# Designing a minibinder for a Lactococcus cellobiose PTS protein

The target was the cellobiose-specific PTS system IIA component from Lactococcus.

Target sequence: MSDKYENPTSDEYMEVVMGIIMSGGNAKGLAFQAIQQAKEGNFAEAEQSLTDASNELRNAHDVQTDLLTRLAQGEKIGWNLYMVHAQDHLMNAITFKDLAVELVGQEKRIQALENK

Starting binder sequence: NRLKEAIELAKKAETPEEFFKLAKKAAEFLGKPQELYESMIILADVMERLGIVGEEFKNLEEYFREVVENQ

Predicted starting complex, target first:
């Protein structure tokens, strides 16, 4: 039996690719939602949305770390453009979520100052 | 290829409503898991361009998966 992720056209491999992209899109949506919730003054909801985004991204990142671990242990890990594309989605979503955390924090400060 | 043509129509969608209508129509032509993966990867890029975010990504994936699993 070949290594689990050796063939990049296999169902196992492509499920990983699709899963990363879908998690990235979902997480970006949650991060965007958090920004809008903060603008509305709904900071508890914004923090929950950011937590949900972070959890989604952690799951996808753990899958990526598993692949790297398998490669370091000597498993053959295939490569294709779909996986490269999925990595771009993941990194973009992580960066966006990190910025959303900062924007929610700044909105909180702005509204506190405005209400003085 | 009817799937390929349907995906090309969904790629040209100008609104989220139009996109979901065309994407769900394209799902009717799915026949195997590889088509699910490749279609969703392409359509995810379209969704991002149209500003479709969040749960709708997972919802569309589940719809496509159900269609494939019922083949």
């Amino acid at each position: 039996m070949s290594d689990k992720y050796e063939n990049p056209t296999s169902d196992e491999y492509m499920e990983v690719v699709m899963g990363i992209i879908m998690s990235g899109g979902n997480a970006k949506g949650l991060a965007f939602q958090a920004i809008q919730q903060a603008k509305e003054g709904n900071f508890a909801e914004a923090e929950q949305s950011l937590t949900d985004a972070s959890n989604e991204l952690r799951n996808a990142h753990d899958v990526q770390t598993d692949l790297l671990t398998r490669l370091a242990q000597g498993e053959k890990i295939g490569w294709n453009l779909y996986m490269v594309h999925a990595q771009d989605h993941l990194m973009n979503a992580i960066t966006f979520k990190d910025l959303a955390v900062e924007l929610v924090g700044q909105e909180k400060r702005i509204q506190a100052l405005e209400n003085k | 290829n009817r799937l390929k043509e349907a995906i090309e129509l969904a790629k040209k969608a100008e609104t989220p409503e139009e996109f979901f209508k065309l994407a769900k129509k394209a799902a009717e032509f799915l026949g195997k898991p590889q088509e699910l993966y490749e279609s969703m990867i392409i359509l995810a890029d379209v969704m991002e361009r149209l500003g479709i975010v969040g749960e709708e990504f997972k919802n569309l994936e589940e719809y496509f998966r159900e269609v494939v699993e019922n083949q």

Every structure and outcome here was computed, and none was measured in an assay.

## Variant 1: Tyr37Phe and Phe57Arg

The predicted outcome of Tyr37Phe with Phe57Arg was a gain of affinity. On binder helix 3, Phe37 gave up tyrosine's hydrogen bond to target Glu15 but still lay against target Asp11, Met14, Glu15 and Met18, suggesting that the ring mattered more than the hydroxyl. On helix 4, Phe57 had covered target Met22 and Gly25, whereas Arg57 reached Gly25 and Asn26, a plausible partner for a long polar side chain.

Binder Gln34 also gained hydrogen bonds to the target backbone at Thr9 and Ser10, while binder Gly54 and Glu55 lost theirs to the target. Neither swap could be credited alone, and both entered the parent sequence, the best design so far.

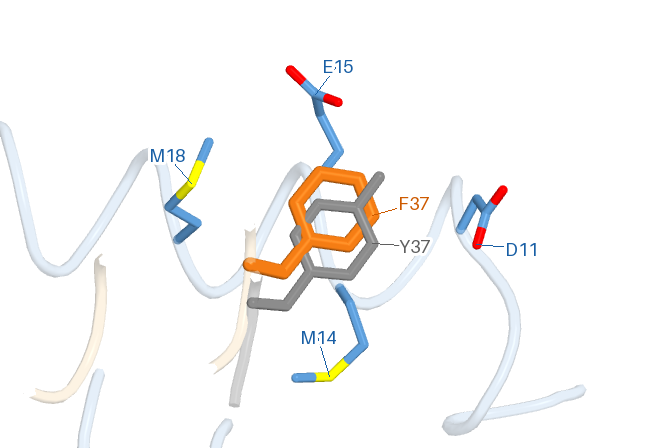
Tyr37Phe beside target Asp11, Met14, Glu15 and Met18, with the old side chain gray, the new one orange and target residues blue. Dashes in these pictures mark polar contacts in a single prediction; only those that persist from model to model count as bonds in the text.

## Variant 2: Ile41Phe and Arg57Asn

With Ile41Phe and Arg57Asn, the modelled interaction suffered badly, and no reliable bound structure emerged. Ile41, on helix 3, had nestled among target Val17, Met18, Ile21 and Tyr82. A phenyl ring may have been too bulky for that hydrophobic patch, and asparagine lacked arginine's reach. The parent stayed.

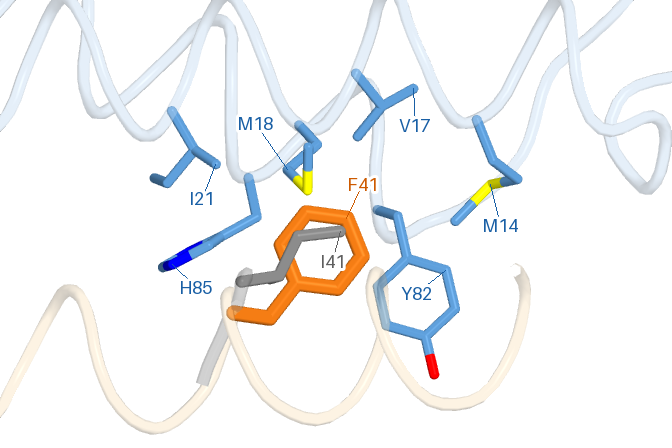
Ile41Phe among target Met14, Val17, Met18, Ile21, Tyr82 and His85.

## Variant 3: Gln34Phe and Arg57Thr

When Gln34Phe and Arg57Thr were applied, predicted binding fell sharply, leaving the binder's placement uncertain. Gln34, on helix 3, had hydrogen bonded to target Asp11 and the backbone of Thr9 and Ser10, which a phenylalanine side chain cannot do. Threonine was also much shorter than the arginine it replaced.

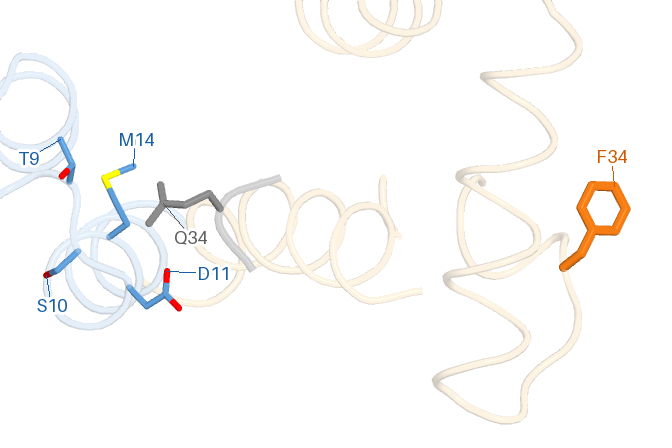
Gln34Phe overlaid on the parent's pose, near target Thr9, Ser10, Asp11 and Met14.

## Variant 4: Ile41Phe and Arg57Phe

Ile41Phe with Arg57Phe came out far behind the parent sequence in predicted binding, with no convincing docked structure. The starting design had docked with Phe57, so suspicion fell more on the ring at 41 crowding target Ile21 and Tyr82, though that swap was not isolated.

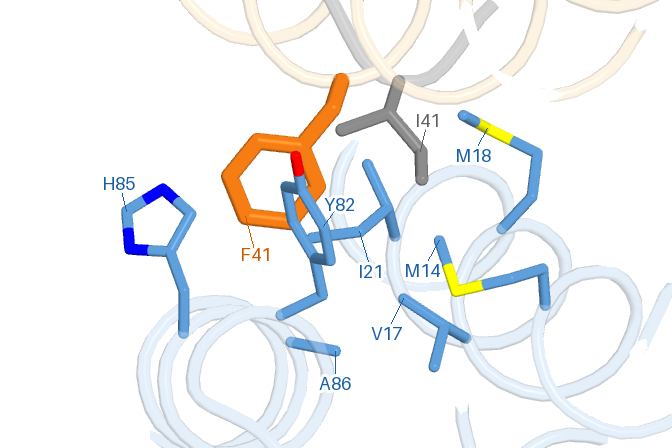
Ile41Phe with target Met14, Val17, Met18, Ile21, Tyr82, His85 and Ala86.

## Variant 5: Leu36Asn and Asp45Leu

For Leu36Asn with Asp45Leu, the prediction was a large loss of affinity, without a dependable model of the complex. Both swaps reversed the local chemistry on helix 3. Leu36 had offered a hydrophobic surface to target Met18 and became polar, while Asp45 had hydrogen bonded to target His89 and became a hydrocarbon.

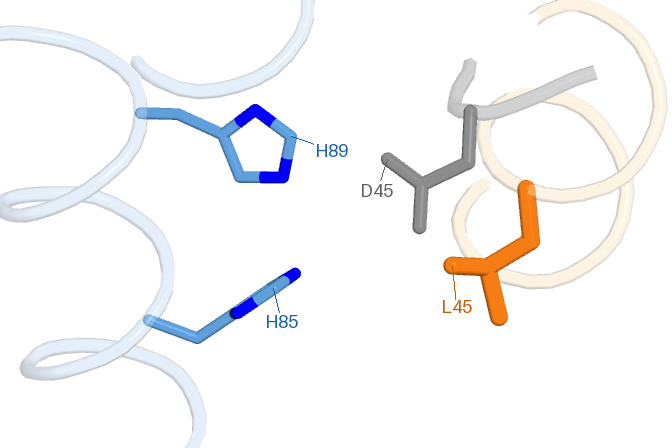
Asp45Leu next to target His85 and His89.

## Variant 6: Pro33Arg, Phe37Leu, Ile41Val and Arg57Pro

The predicted interaction suffered heavily under Pro33Arg, Phe37Leu, Ile41Val and Arg57Pro, and the binding mode was unresolved. Pro33 had rested on target Asp11. The smaller side chains at 37 and 41 probably covered less of the surface around target Met18, and proline, which lacks a backbone NH, may have disturbed helix 4.

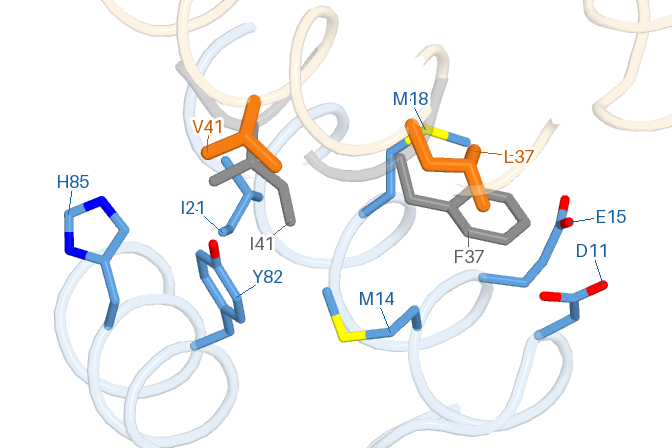
Ile41Val and Phe37Leu overlaid on the parent's pose, with target Asp11, Met14, Glu15, Met18, Ile21, Tyr82 and His85.

## Variant 7: Pro33Lys and Glu48Asp

Applying Pro33Lys and Glu48Asp raised predicted binding. On helix 3, Lys33 only grazed target Asp11 and Glu15, where proline had leaned on Asp11. Asp48 gave up glutamate's salt bridge to target Lys28 and just brushed Gly25 and His89. Binder Gln34 also lost its contacts with target Ser10 and Met14.

These sparser contacts did not explain the gain, although a positive charge near the target's acidic residues may have helped. Both swaps joined the parent sequence.

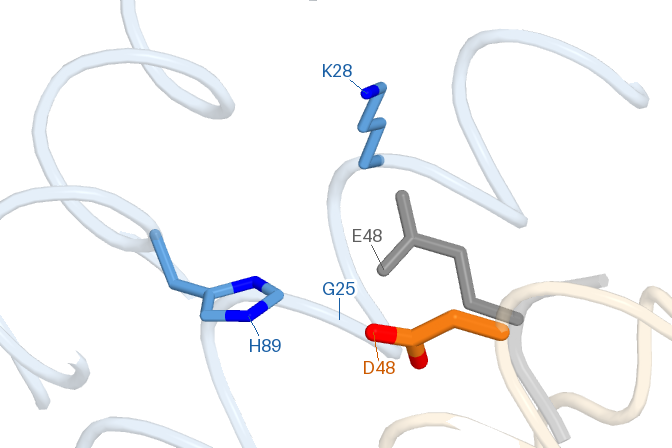
Glu48Asp near target Gly25, Lys28 and His89.

## Variant 8: Glu28Gln and Leu36Met

Glu28Gln with Leu36Met was predicted to bind about as well as the parent sequence. Binder position 28, on helix 2, had no lasting target contact either way. Met36 sat against target Met18 as leucine had, consistent with one flexible hydrophobic side chain standing in for another. Neither swap was kept.

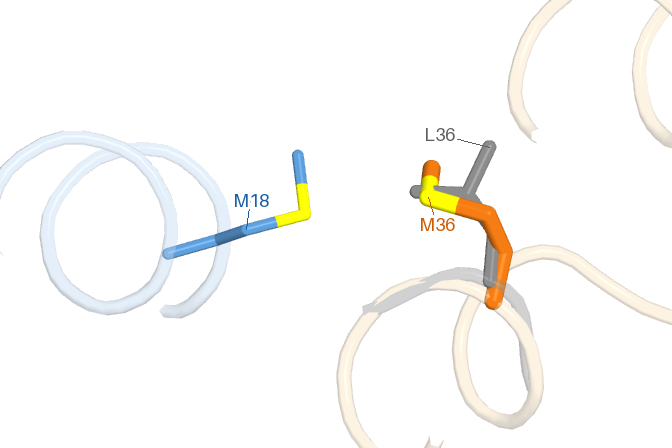
Leu36Met against target Met18.

## Variant 9: Lys33Gln, Arg57Asp, Glu61Ile and Arg65Leu

Together, Lys33Gln, Arg57Asp, Glu61Ile and Arg65Leu brought a steep predicted loss of affinity and no credible bound model. In the current parent, Arg57 hydrogen bonded to the backbone of target Met22, which aspartate was ill suited to do. Further along helix 4, Glu61 had touched target Met18, and Arg65 had formed a salt bridge with Glu15 that leucine could not. The binder also lost substantial positive charge.

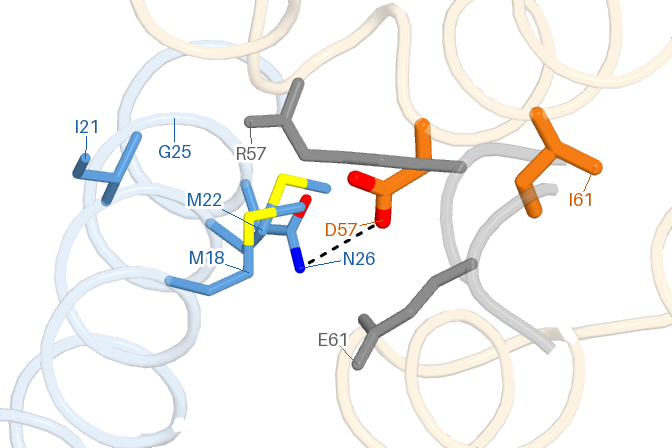
Arg57Asp and Glu61Ile near target Met18, Ile21, Met22, Gly25 and Asn26.

## Variant 10: Glu28Gln and Glu62Lys

The modelled interaction was essentially unaffected by Glu28Gln and Glu62Lys. Neither position, on helices 2 and 4 respectively, engaged the target steadily before or after. A salt bridge appeared between binder Lys58 and target Glu56 without a clear benefit, and the parent stayed.

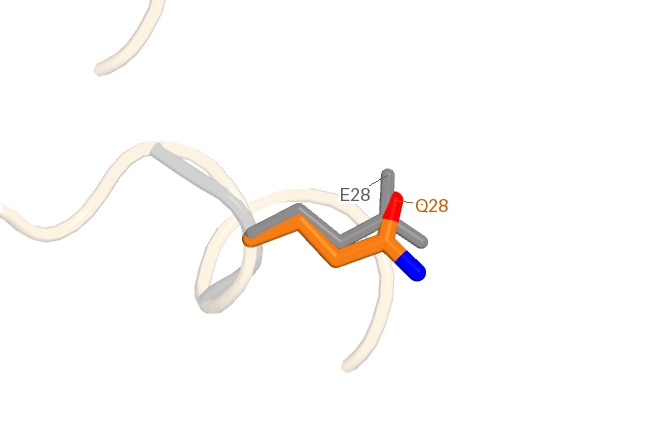
Glu28Gln, with no target residue close enough to draw.

## Variant 11: Phe37Leu, Met40Leu, Ala44Val and Val53Leu

With Phe37Leu, Met40Leu, Ala44Val and Val53Leu applied, predicted binding dropped a long way. Leu37 kept target Met14 and Met18 but no longer reached Asp11 or Glu15. Also on helix 3, Leu40 lost methionine's contact with target Met22, and Val44 pressed on Ile21, which alanine had only skimmed. In the following loop, Leu53 kept target Gly29 but traded Asn26 and Leu30 for Phe32.

Binder Met47 also left target Met22, and the hydrogen bonds from binder Gly54 and Arg57 vanished. Every swap was hydrophobic for hydrophobic, so shape was the likely problem.

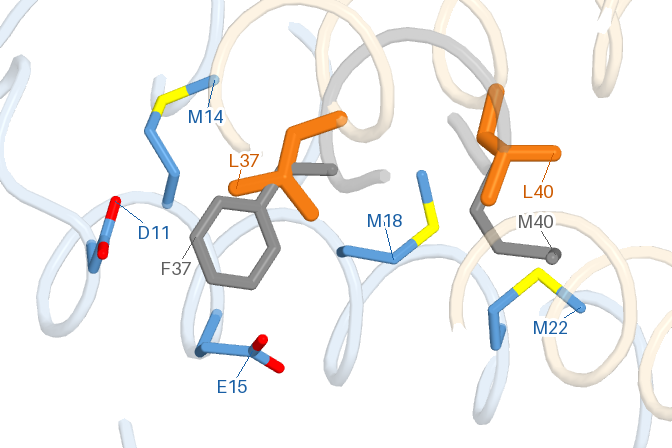
Phe37Leu and Met40Leu with target Asp11, Met14, Glu15, Met18 and Met22.

## Variant 12: Gln34Leu, Ile41Leu, Asp45Ser and Asp48Glu

Gln34Leu, Ile41Leu, Asp45Ser and Asp48Glu left the predicted binding far behind the parent's, with no trustworthy pose. Leu34 could not reproduce glutamine's hydrogen bonds to target Thr9 and Asp11, and Ser45 removed the carboxylate that had engaged target His85 and His89. Leu41 changed the branching against target Ile21, while Glu48 restored a residue that had docked before.

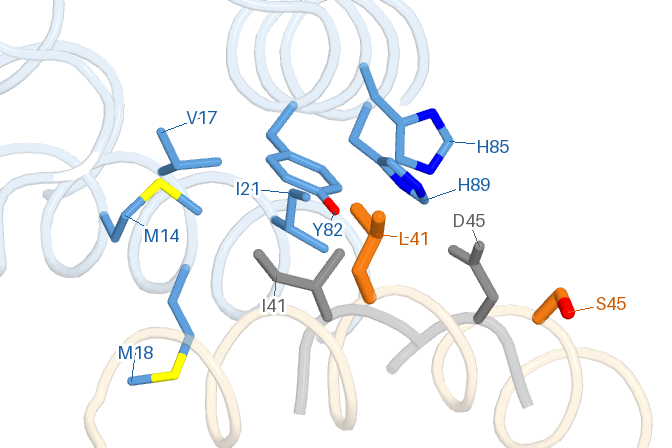
Ile41Leu and Asp45Ser near target Met14, Val17, Met18, Ile21, Tyr82, His85 and His89.

## Variant 13: Glu38Arg, Ile41Ala, Ala44Leu and Glu61Pro

The predicted result of Glu38Arg, Ile41Ala, Ala44Leu and Glu61Pro was a major loss of affinity. Arg38, on helix 3, met target Tyr82 as glutamate had. Ala41 retained Tyr82 but lost target Met18 and Ile21, and Leu44's new packing on Ile21 apparently did not compensate. Pro61 shifted from target Met18 to Met22 and may have bent helix 4. Binder Met40 and Met47 both came away from Met22.

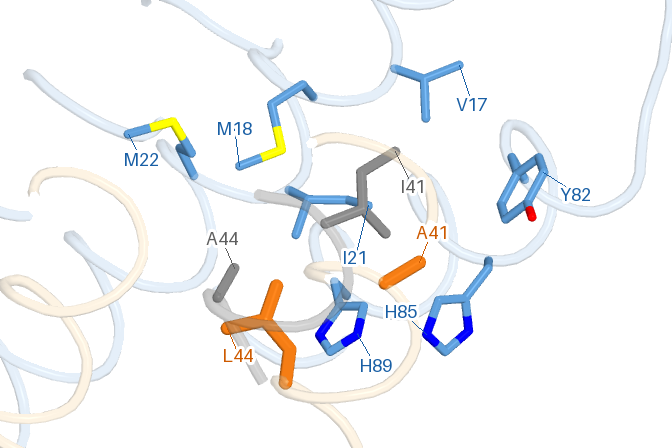
Ile41Ala and Ala44Leu with target Val17, Met18, Ile21, Met22, Tyr82, His85 and His89.

## Variant 14: Phe29Glu, Leu36Phe, Phe37Tyr and Asp48Glu

The computed interaction suffered greatly with Phe29Glu, Leu36Phe, Phe37Tyr and Asp48Glu. Yet Tyr37 regained its hydrogen bond to target Glu15, Glu48 regained its salt bridge to target Lys28, and Phe36 still touched target Met18. The contacts therefore offered little explanation. Binder Phe29, on helix 2, had no steady target contact, but replacing it with a charge might have unsettled the binder's fold.

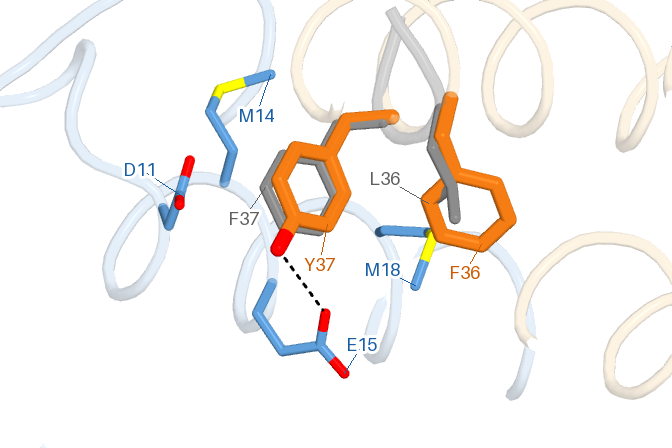
Phe37Tyr and Leu36Phe beside target Asp11, Met14, Glu15 and Met18.

## Variant 15: Leu36Asn, Phe37Pro, Ala44Glu and Arg57Lys

Once Leu36Asn, Phe37Pro, Ala44Glu and Arg57Lys were applied, predicted binding plunged and the binder found no well-defined position. The first two swaps stripped hydrophobic cover from target Met18, with proline also liable to distort helix 3. Glu44 would have put a charge beside target Ile21 and Met22, and Lys57 lacked arginine's broad hydrogen-bonding head.

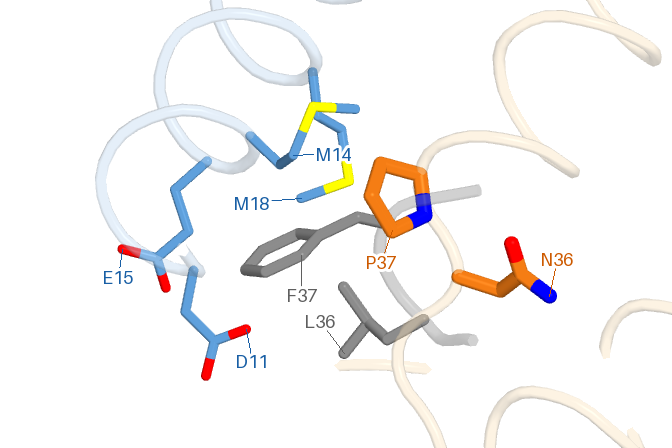
Phe37Pro and Leu36Asn near target Asp11, Met14, Glu15 and Met18.

## Variant 16: Ile7Val, Leu9Glu, Asp45Glu and Glu62Lys

Ile7Val, Leu9Glu, Asp45Glu and Glu62Lys came out ahead of the parent sequence in predicted binding. Binder positions 7 and 9, on helix 1, made no steady target contact, nor did 62. Glu45 hydrogen bonded to target His85 but dropped aspartate's bond to His89. Binder Lys33 settled onto target Asp11, and binder Lys58 paired with target Glu56.

That salt bridge had accompanied Glu62Lys in variant 10 without a gain, so it was probably not sufficient. The longer acid at 45 may have fitted better, or helix 1 may have helped indirectly. All four swaps were carried forward.

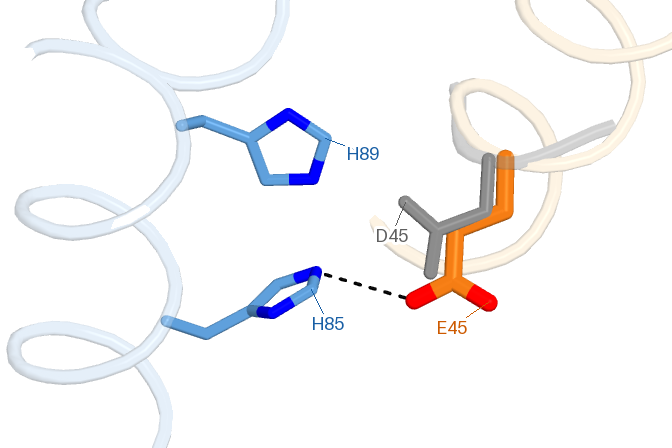
Asp45Glu next to target His85 and His89.

## Variant 17: Arg57Lys and Glu61Tyr

For Arg57Lys with Glu61Tyr, the prediction was a large loss of affinity. Lys57 still touched target Met22 but lost the hydrogen bond to its backbone and the contacts with Gly25 and Asn26. Tyr61 met target Met18 as glutamate had. Binder Gln34 lost its hydrogen bonds and Leu36 left Met18, although Lys33 gained a salt bridge to target Glu15. Positive charge at 57 seemed insufficient, though tyrosine's bulk could have shared the blame.

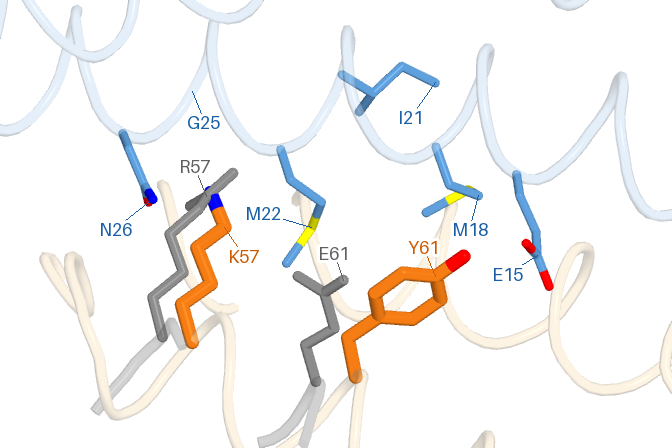
Arg57Lys and Glu61Tyr with target Glu15, Met18, Ile21, Met22, Gly25 and Asn26.

## Variant 18: Leu36Lys, Phe37Glu, Arg57Lys and Arg65His

The predicted interaction suffered severely with Leu36Lys, Phe37Glu, Arg57Lys and Arg65His, and no reliable complex emerged. Charges replaced hydrophobic side chains over target Met18, with Glu37 likely repelled by target Asp11 and Glu15. Lys57 again removed arginine's head group, and the shorter, mostly neutral His65 was a poor substitute in the salt bridge to Glu15.

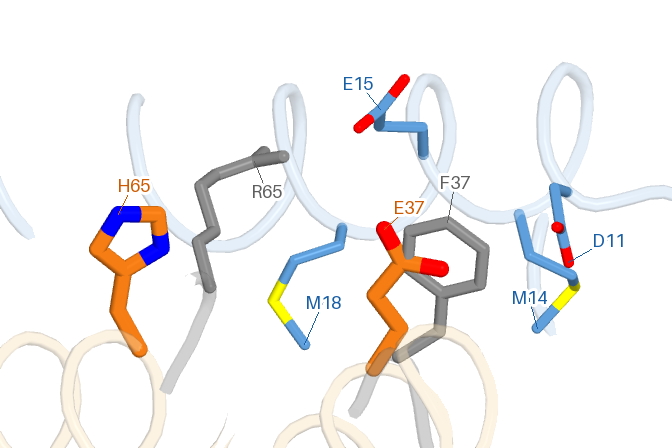
Phe37Glu and Arg65His near target Asp11, Met14, Glu15 and Met18.

## What the predictions favored

The best design was variant 16, with far better predicted binding than the start and a confidently modelled interface. It carried Ile7Val, Leu9Glu, Pro33Lys, Tyr37Phe, Asp45Glu, Glu48Asp, Phe57Arg and Glu62Lys.

Final binder sequence: NRLKEAVEEAKKAETPEEFFKLAKKAAEFLGKKQELFESMIILAEVMDRLGIVGEERKNLEKYFREVVENQ

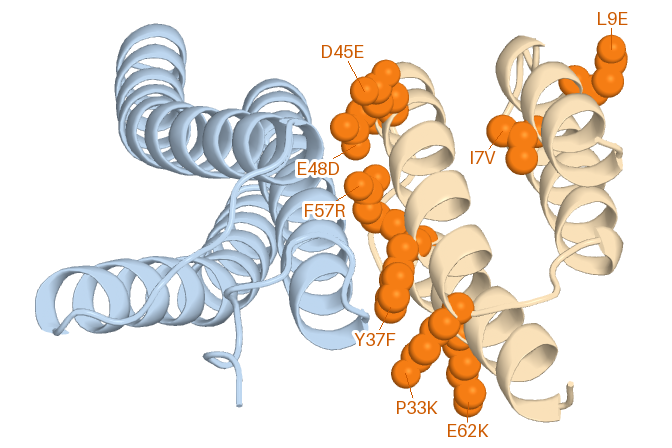
The final complex, with the target pale blue, the binder pale orange and side chains that differ from the start as orange spheres.

Because swaps always came in groups, the preferences at single positions remained inferences. At the center, the predictions favored well-fitted hydrophobic side chains: binder Phe37 over target Met14 and Met18, Ile41 against Ile21 and Tyr82, leucine or methionine at 36 on Met18, and Met40 and Met47 on Met22. A small Ala44 and the loop's Val53 completed the fit.

Around that core, they favored polar partners: binder Gln34 for target Thr9 and Asp11, an acid at 45 for His85, and Arg57 for the Met22 backbone and Asn26. Binder Lys33, Lys58 and Arg65 supplied positive charge near target Asp11, Glu56 and Glu15, respectively.

The changes to avoid were those that recurred in poorly predicted variants: replacing Arg57, even with lysine, reshaping Ile41, putting polar or charged residues at 36 or a nonaromatic one at 37, removing the amide at 34 or the acid at 45, and introducing proline into the contact helices. Extra hydrogen bonds and salt bridges did not by themselves ensure better predicted binding.